# Side-chain swaps in a minibinder against Weissella lactoylglutathione lyase

Target, lactoylglutathione lyase from Weissella (possibly one domain of the protein): MRVRKFSPLQIPAKNVPNAVRFYREVFDLPTEFGINESRHLYFDQHAIVFTEDPAAEPITVQVVVRDHRESVENHFINYEVKESKPAAESDDGRHIIFYLDDIDGNHIEVIANK

Starting binder, 70 residues: MIKEFEYAGWKVKLIQDGNKVTAHRISPRGRILKSRFLFPGEVDDEYFKIAIEEAKNVVEFMNELARKNS

All structures and binding outcomes described here come from computation, not from experiment.

The site on the target has three main parts. A helix presents Asn18, Arg21, Phe22, Arg24 and Glu25, with Ile103 nearby. The following loop includes Asp28, Pro30, Thr31 and Phe33. A separate segment carries Asn78 and Tyr79 at the end of a helix and continues into a loop at Glu80.

The starting binder meets this surface mainly with its fourth strand and its helix. Each trial is compared with the parent sequence, meaning the best design up to that point, and every swap is in the binder.

(1) The p.Leu65Asp swap seems to hurt predicted binding severely. Leu65, in the binder helix, lightly touches target Phe22, Tyr79 and Glu80, whereas aspartate only grazes target Glu80 and Ile103. Its neighbours also let go: binder Met62 leaves target Tyr79, and binder Ala66 and Asn69 lose their contacts with target Glu80. A carboxylate is probably costly in a partly nonpolar setting beside another acid. The starting design remains the parent sequence.

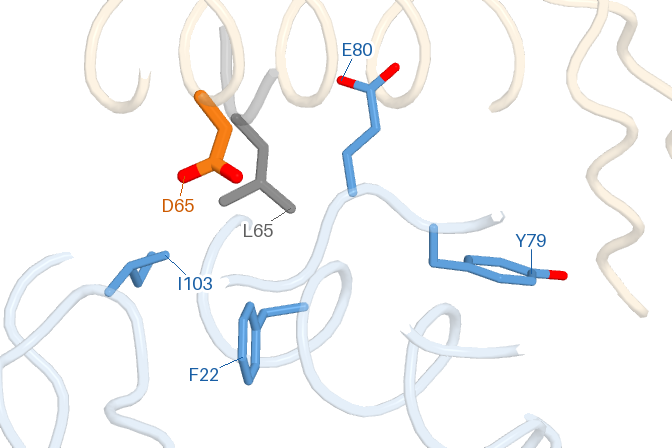
The p.Leu65Asp swap, with the old side chain in gray, the new one in orange, and target Phe22, Tyr79, Glu80 and Ile103 in blue. In every panel, a dashed line is a polar contact in that particular model; the text follows the consensus of the predictions, so the two can differ.

(2) For binding to the target, p.Phe37Tyr is predicted to be inconsequential. This fourth-strand ring rests against target Phe33 in both forms. Tyrosine also reaches target Arg24, while the backbone hydrogen bond between binder Ile32 and target Asn78 disappears. The added hydroxyl appears to fit without offering a net advantage, and the swap is not kept.

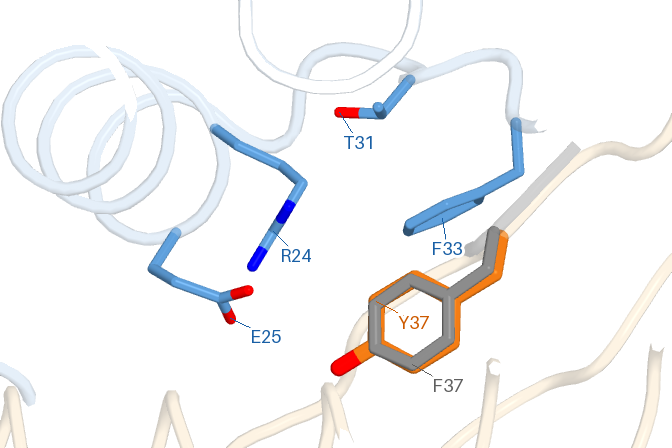
The p.Phe37Tyr swap beside target Arg24, Glu25, Thr31 and Phe33.

(3) The p.Thr22Leu + p.Arg29Lys variant looks, in the predictions, like neither a better nor a worse binder than the parent sequence. Binder position 22, in the third strand, has no lasting target contact as either residue. At binder loop position 29, lysine preserves the positive charge and the salt bridge to target Glu80. Neither swap is carried forward.

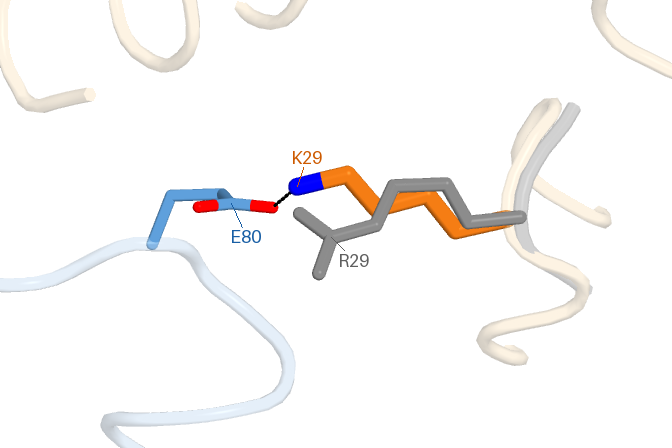
The p.Arg29Lys swap beside target Glu80.

(4) In the computational screen, p.Ile32Lys is predicted to strengthen binding. Ile32, in the binder's fourth strand, has a backbone hydrogen bond to target Asn78, while lysine only brushes that residue. The contacts do not explain the gain. This variant becomes the parent sequence.

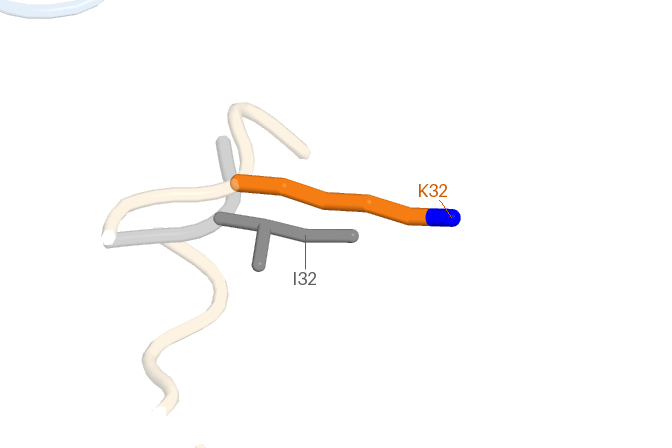
The p.Ile32Lys swap, with no target residue near enough to be drawn.

(5) Given p.Glu54Asp, the binder is expected to bind the target far worse. Glu54, in the binder helix, forms salt bridges with target Arg21 and Arg24 and lies against target Arg24 and Phe33. Aspartate keeps the Arg24 bridge and the Phe33 contact, but loses the Arg21 bridge and the packing along Arg24. Binder Arg36 also loses its hydrogen bond to the backbone of target Asp28. Since the charge is unchanged, the likely problem is reach: aspartate is one methylene shorter and seems unable to serve both arginines. Glutamate stays.

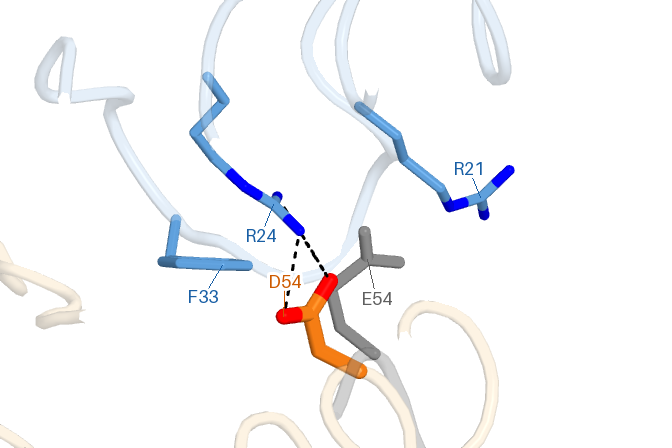
The p.Glu54Asp swap beside target Arg21, Arg24 and Phe33.

(6) Against the parent sequence, p.Arg31Leu is predicted to give a poorer binder. Arg31, in the binder's fourth strand, lies along target Ile77 and Asn78, but leucine reaches only Asn78. The backbone hydrogen bond between binder Lys34 and target Tyr79 is lost, as is the contact of binder Asn69 with target Lys82. The longer arginine may help seat this whole edge of the interface, and it is retained.

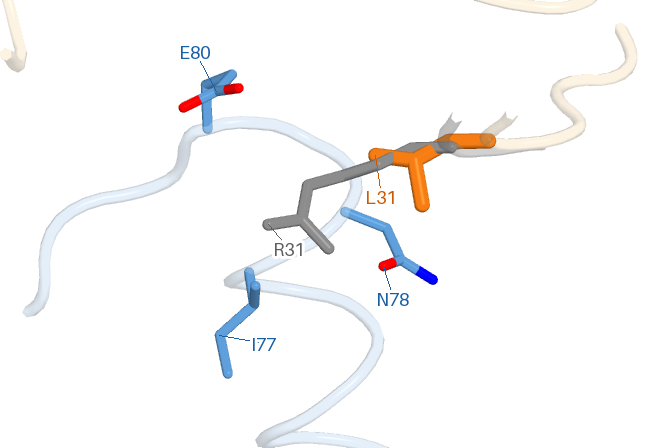
The p.Arg31Leu swap beside target Ile77, Asn78 and Glu80.

(7) The p.Leu33Ile swap seems to do nothing to predicted binding. Both isomers rest against target Tyr79 from the binder's fourth strand, which suggests that this contact is insensitive to where a nonpolar side chain branches. The parent sequence is unchanged.

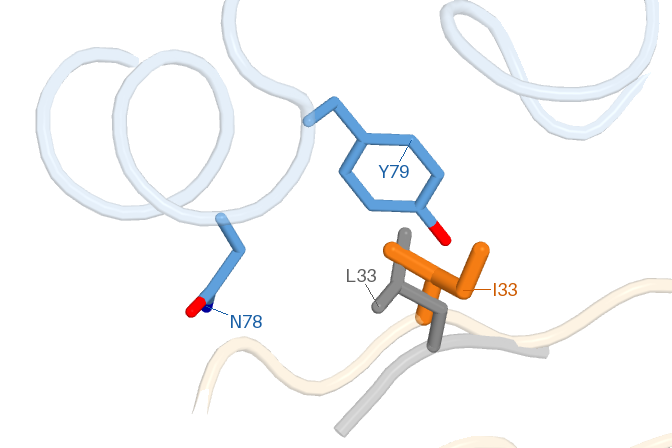
The p.Leu33Ile swap beside target Asn78 and Tyr79.

(8) For binding to the target, p.Phe39His + p.Leu65Val is computed to be harmful. Binder loop residue Phe39 sits against target Phe33, whereas histidine only skims target Glu32. In the binder helix, Leu65 contacts target Phe22, but valine has no consistent partner. Target Phe33 also loses its packing with binder Phe37 and Glu54 and its backbone hydrogen bond with binder Leu38. New contacts, from binder Arg31 to the backbone of target Ile77 and from binder Val58 to target Arg21, do not compensate. Both swaps remove nonpolar surface, so either or both could be responsible, and neither is kept.

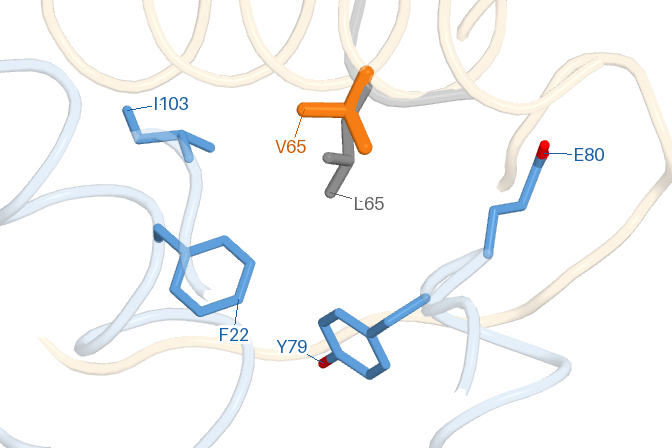
The p.Leu65Val swap beside target Phe22, Tyr79, Glu80 and Ile103.

(9) As modelled, the p.Ser35Tyr variant looks like no better or worse a binder than the parent sequence. Ser35, in the binder's fourth strand, hydrogen-bonds to target Glu25, while tyrosine lies against target Arg24 and Glu25. Binder Pro40 gains a contact with target Ile35. However, binder Arg36 loses its salt bridge and hydrogen bond to target Asp28, and binder Leu38 loses its backbone pairing with target Thr31. The gains and losses may cancel, and the parent sequence stands.

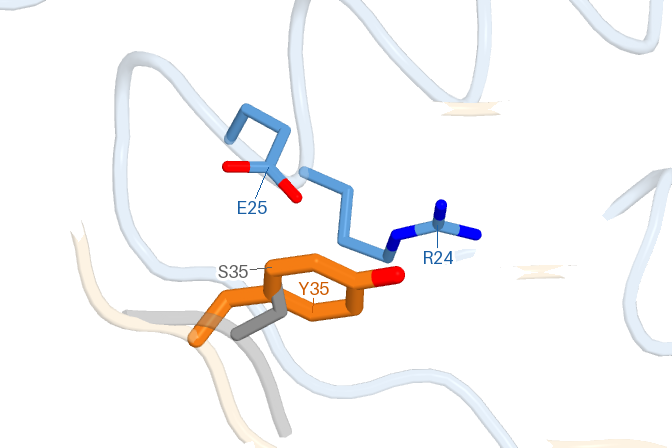
The p.Ser35Tyr swap beside target Arg24 and Glu25.

(10) In the computational screen, p.Leu38Val + p.Phe61Lys is predicted to weaken binding greatly. Leu38, in the binder's fourth strand, contacts target Pro30 and Glu32 and pairs its backbone with target Thr31 and Phe33. Phe61, in the binder helix, nests among target Asn18, Arg21, Phe22 and Ile103. The variant cannot be placed reliably on the target, so its contacts are unknown. Putting lysine in a partly nonpolar pocket beside an arginine is a plausible cause, but the effects of the two swaps cannot be separated. Both are discarded.

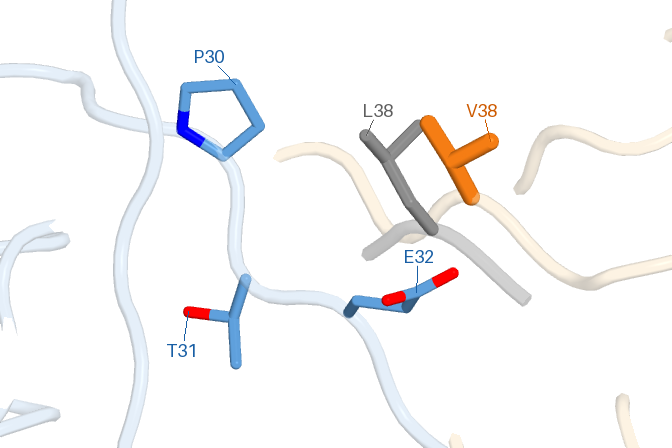
The p.Leu38Val swap, with the variant laid onto the earlier design's pose, beside target Pro30, Thr31 and Glu32.

(11) Given p.Leu33Gln, the binder is expected to bind the target better. Glutamine keeps the contact that leucine makes with target Tyr79 from the fourth strand, and adds a hydrogen bond to the backbone of target Asn78. Binder Met62 also gains a contact with target Glu25. Backbone carbonyls at the end of a helix often lack partners, so an amide may suit this spot in a way that leucine and isoleucine cannot. The parent sequence now carries p.Ile32Lys + p.Leu33Gln.

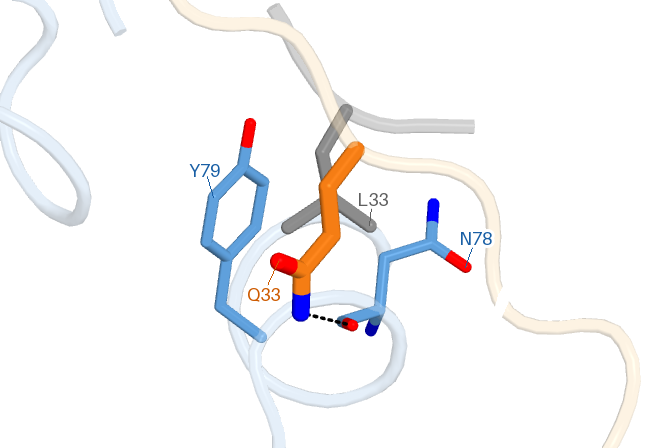
The p.Leu33Gln swap beside target Asn78 and Tyr79.

(12) Against the parent sequence, p.Ala66Tyr is predicted to leave binding much as it is. Ala66, in the binder helix, touches target Glu80. Tyrosine keeps that contact, leans on target Tyr79 and hydrogen-bonds to its backbone, but binder Asn69 loses its hydrogen bond to the backbone of target Glu80. One bond appears to be traded for another, and alanine stays.

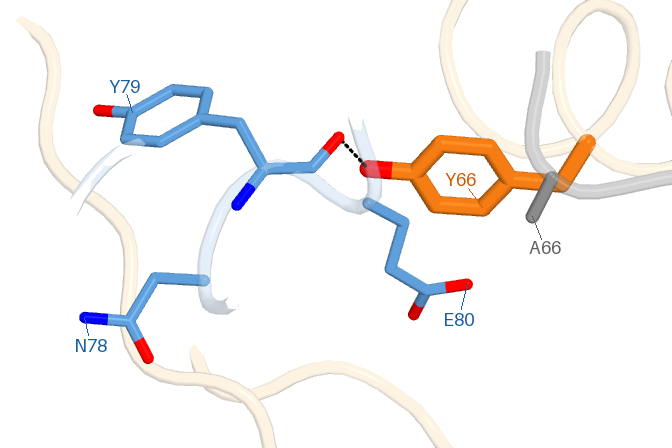
The p.Ala66Tyr swap beside target Asn78, Tyr79 and Glu80.

(13) The p.Arg29Phe swap seems to make no difference to predicted binding. The salt bridge from this binder loop to target Glu80 disappears, and phenylalanine finds no stable contact. The bridge therefore appears to contribute little, as is common for ion pairs that compete with water. The swap is not adopted.

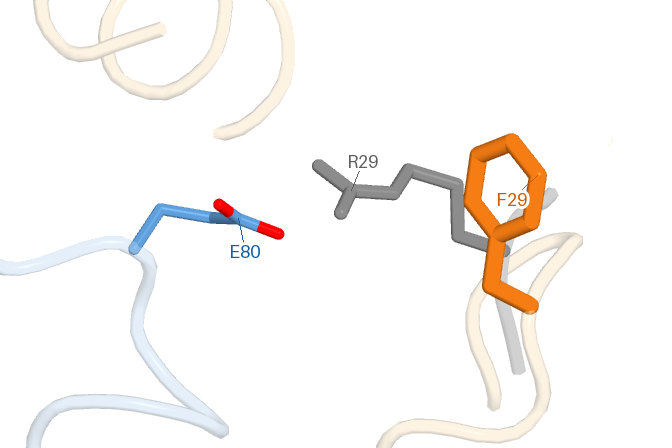
The p.Arg29Phe swap beside target Glu80.

(14) For binding to the target, p.Tyr47Gln is computed to be of no consequence. Tyr47, in the binder helix, only grazes target Gly34, and glutamine makes no lasting contact. There seems to be little to lose at this peripheral position, and the parent sequence is unchanged.

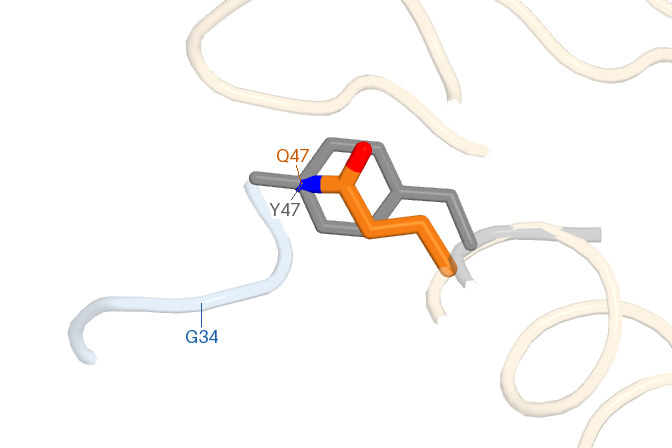
The p.Tyr47Gln swap beside target Gly34.

(15) The p.Ser35Gln variant looks level with the parent sequence in predicted binding. In place of the serine's hydrogen bond to target Glu25, glutamine bonds to the backbone of target Arg24 and rests against Glu25. Binder Phe37 and Leu65 gain contacts with target Arg24 and Glu80, respectively. Meanwhile, binder Arg29 and Arg36 lose their salt bridges, and binder Leu38 leaves target Pro30. As with tyrosine in trial 9, contacts seem to be redistributed without net gain, and the swap is not kept.

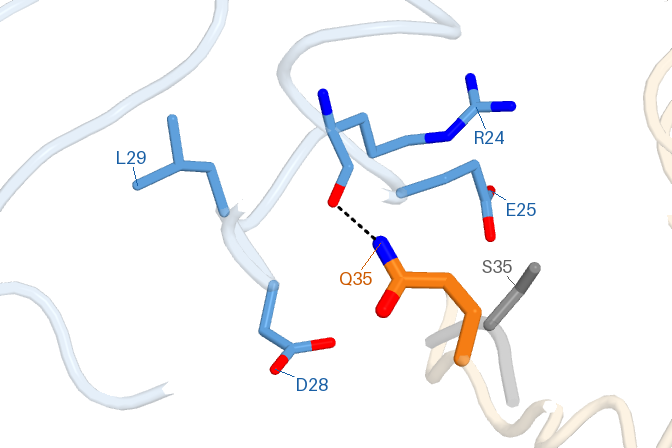
The p.Ser35Gln swap beside target Arg24, Glu25, Asp28 and Leu29.

(16) In the computational screen, p.Val58Lys is predicted to weaken binding sharply. Val58, in the binder helix, sits against target Glu25. Lysine adds a salt bridge to that residue and a hydrogen bond to target Thr31, but brings its positive charge close to target Arg24. Although binder Arg36 and Leu38 gain contacts along the target loop, the binder helix loses several: Glu54 no longer lies against target Arg24, Asn57 leaves target Arg21, and Asn69 loses its bond to target Glu80. Repulsion and added bulk probably unsettle the helix by more than the new bonds repay. The swap is rejected.

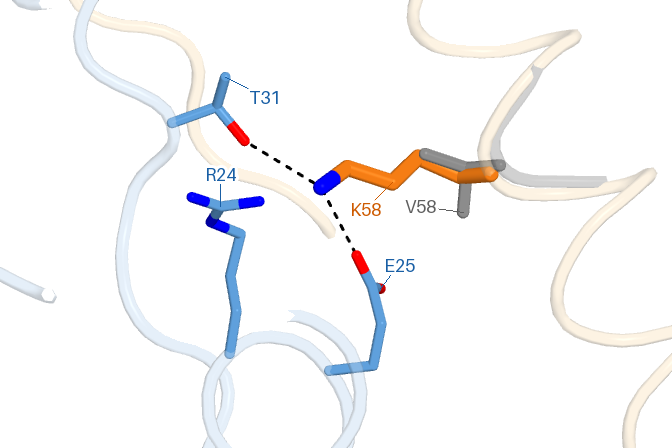
The p.Val58Lys swap, with the old binder laid onto the new pose, beside target Arg24, Glu25 and Thr31.

(17) Given p.Phe37Pro, the binder is expected to bind the target no differently. Proline gives up this fourth-strand contact with target Phe33, which also loses its backbone bond to binder Leu38 and its packing with binder Phe39. Binder Leu38 leaves target Pro30 as well, while binder Arg36 settles against target Asp28, Leu29 and Pro30. That new packing may offset the losses, though the tolerance is surprising because proline usually disrupts strands. Phenylalanine stays.

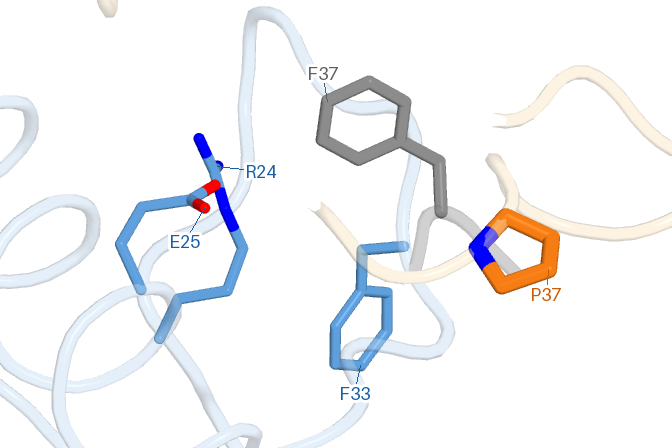
The p.Phe37Pro swap beside target Arg24, Glu25 and Phe33.

(18) Against the parent sequence, p.Arg36Val is predicted to give an equivalent binder. Arg36, in the binder's fourth strand, forms a salt bridge with target Asp28, and valine has no persistent target contact. Like the bridge from binder Arg29, this one appears dispensable. The swap is not carried forward.

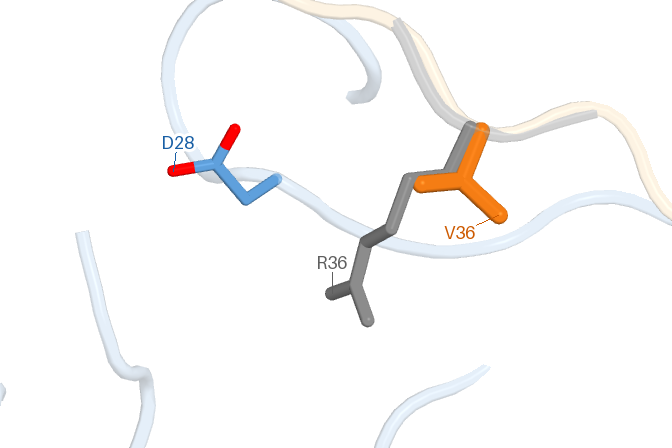
The p.Arg36Val swap beside target Asp28.

(19) The p.Ser35Tyr + p.Val58Thr pair seems to help predicted binding. In the binder's fourth strand, tyrosine replaces the serine's hydrogen bond to target Glu25 with packing across target Arg24, Glu25 and Phe33 and a hydrogen bond to the backbone of target Leu29. In the binder helix, threonine keeps the valine's contact with target Glu25 and adds a hydrogen bond to target Arg24. Binder Arg36 loses its salt bridge to target Asp28, and binder Leu38 leaves target Pro30. Threonine offers a hydroxyl without the bulk or charge of lysine, which may suit the nearby arginine. However, it is never tested alone, and the neutral result for tyrosine in trial 9 comes from an earlier parent sequence, so the gain can be assigned only to the pair. Both swaps are kept.

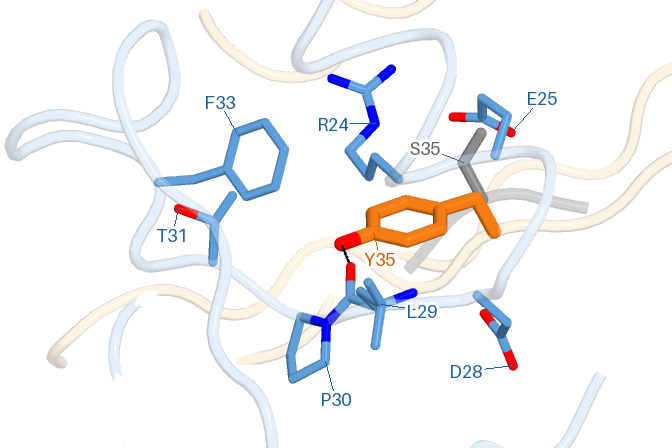
The p.Ser35Tyr swap beside target Arg24, Glu25, Asp28, Leu29, Pro30, Thr31 and Phe33.

The best design overall carries p.Ile32Lys + p.Leu33Gln + p.Ser35Tyr + p.Val58Thr. It is predicted to bind far better than the starting design, and its interface is modelled with confidence.

Final binder: MIKEFEYAGWKVKLIQDGNKVTAHRISPRGRKQKYRFLFPGEVDDEYFKIAIEEAKNTVEFMNELARKNS

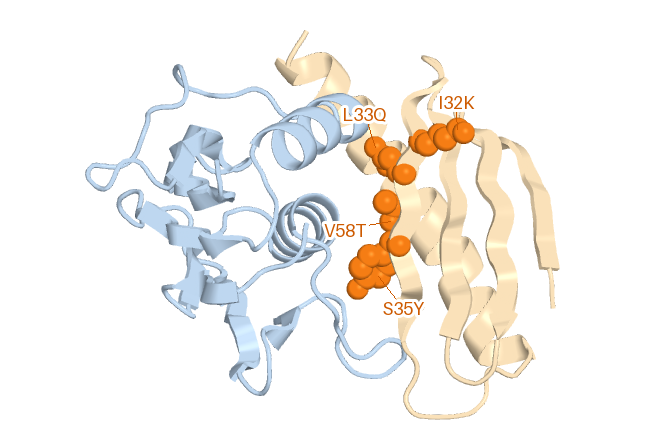
The whole final complex, with the target in pale blue, the binder in pale orange and the side chains that differ from the start as orange spheres.

For this target, the predictions favor a binder helix closely matched to both the charged and the nonpolar parts of the site. Binder position 54 does best with glutamate, which is long enough to reach both target Arg21 and Arg24. Leucine at binder position 65 and phenylalanine at 61 cover the patch around target Phe22, although the case for Phe61 rests on its contacts and a double swap. The same caution applies to binder Phe39 against target Phe33.

Along the binder's fourth strand, the predictions favor a long arginine at 31 against target Ile77 and Asn78, lysine at 32 for reasons the contacts do not reveal, and glutamine at 33 to combine packing with a hydrogen bond to the target backbone. Tyrosine at binder position 35 is favored together with a small, uncharged threonine at helix position 58. Binder positions 22, 29, 36, 37, 47 and 66 tolerate the swaps tried.

The predictions disfavor an acid at binder position 65, a shorter acid at 54, a long positive side chain at 58 and leucine at 31, as well as the pairs p.Phe39His + p.Leu65Val and p.Leu38Val + p.Phe61Lys. Overall, they favor adding uncharged hydrogen-bonding groups while preserving the packing of the binder helix.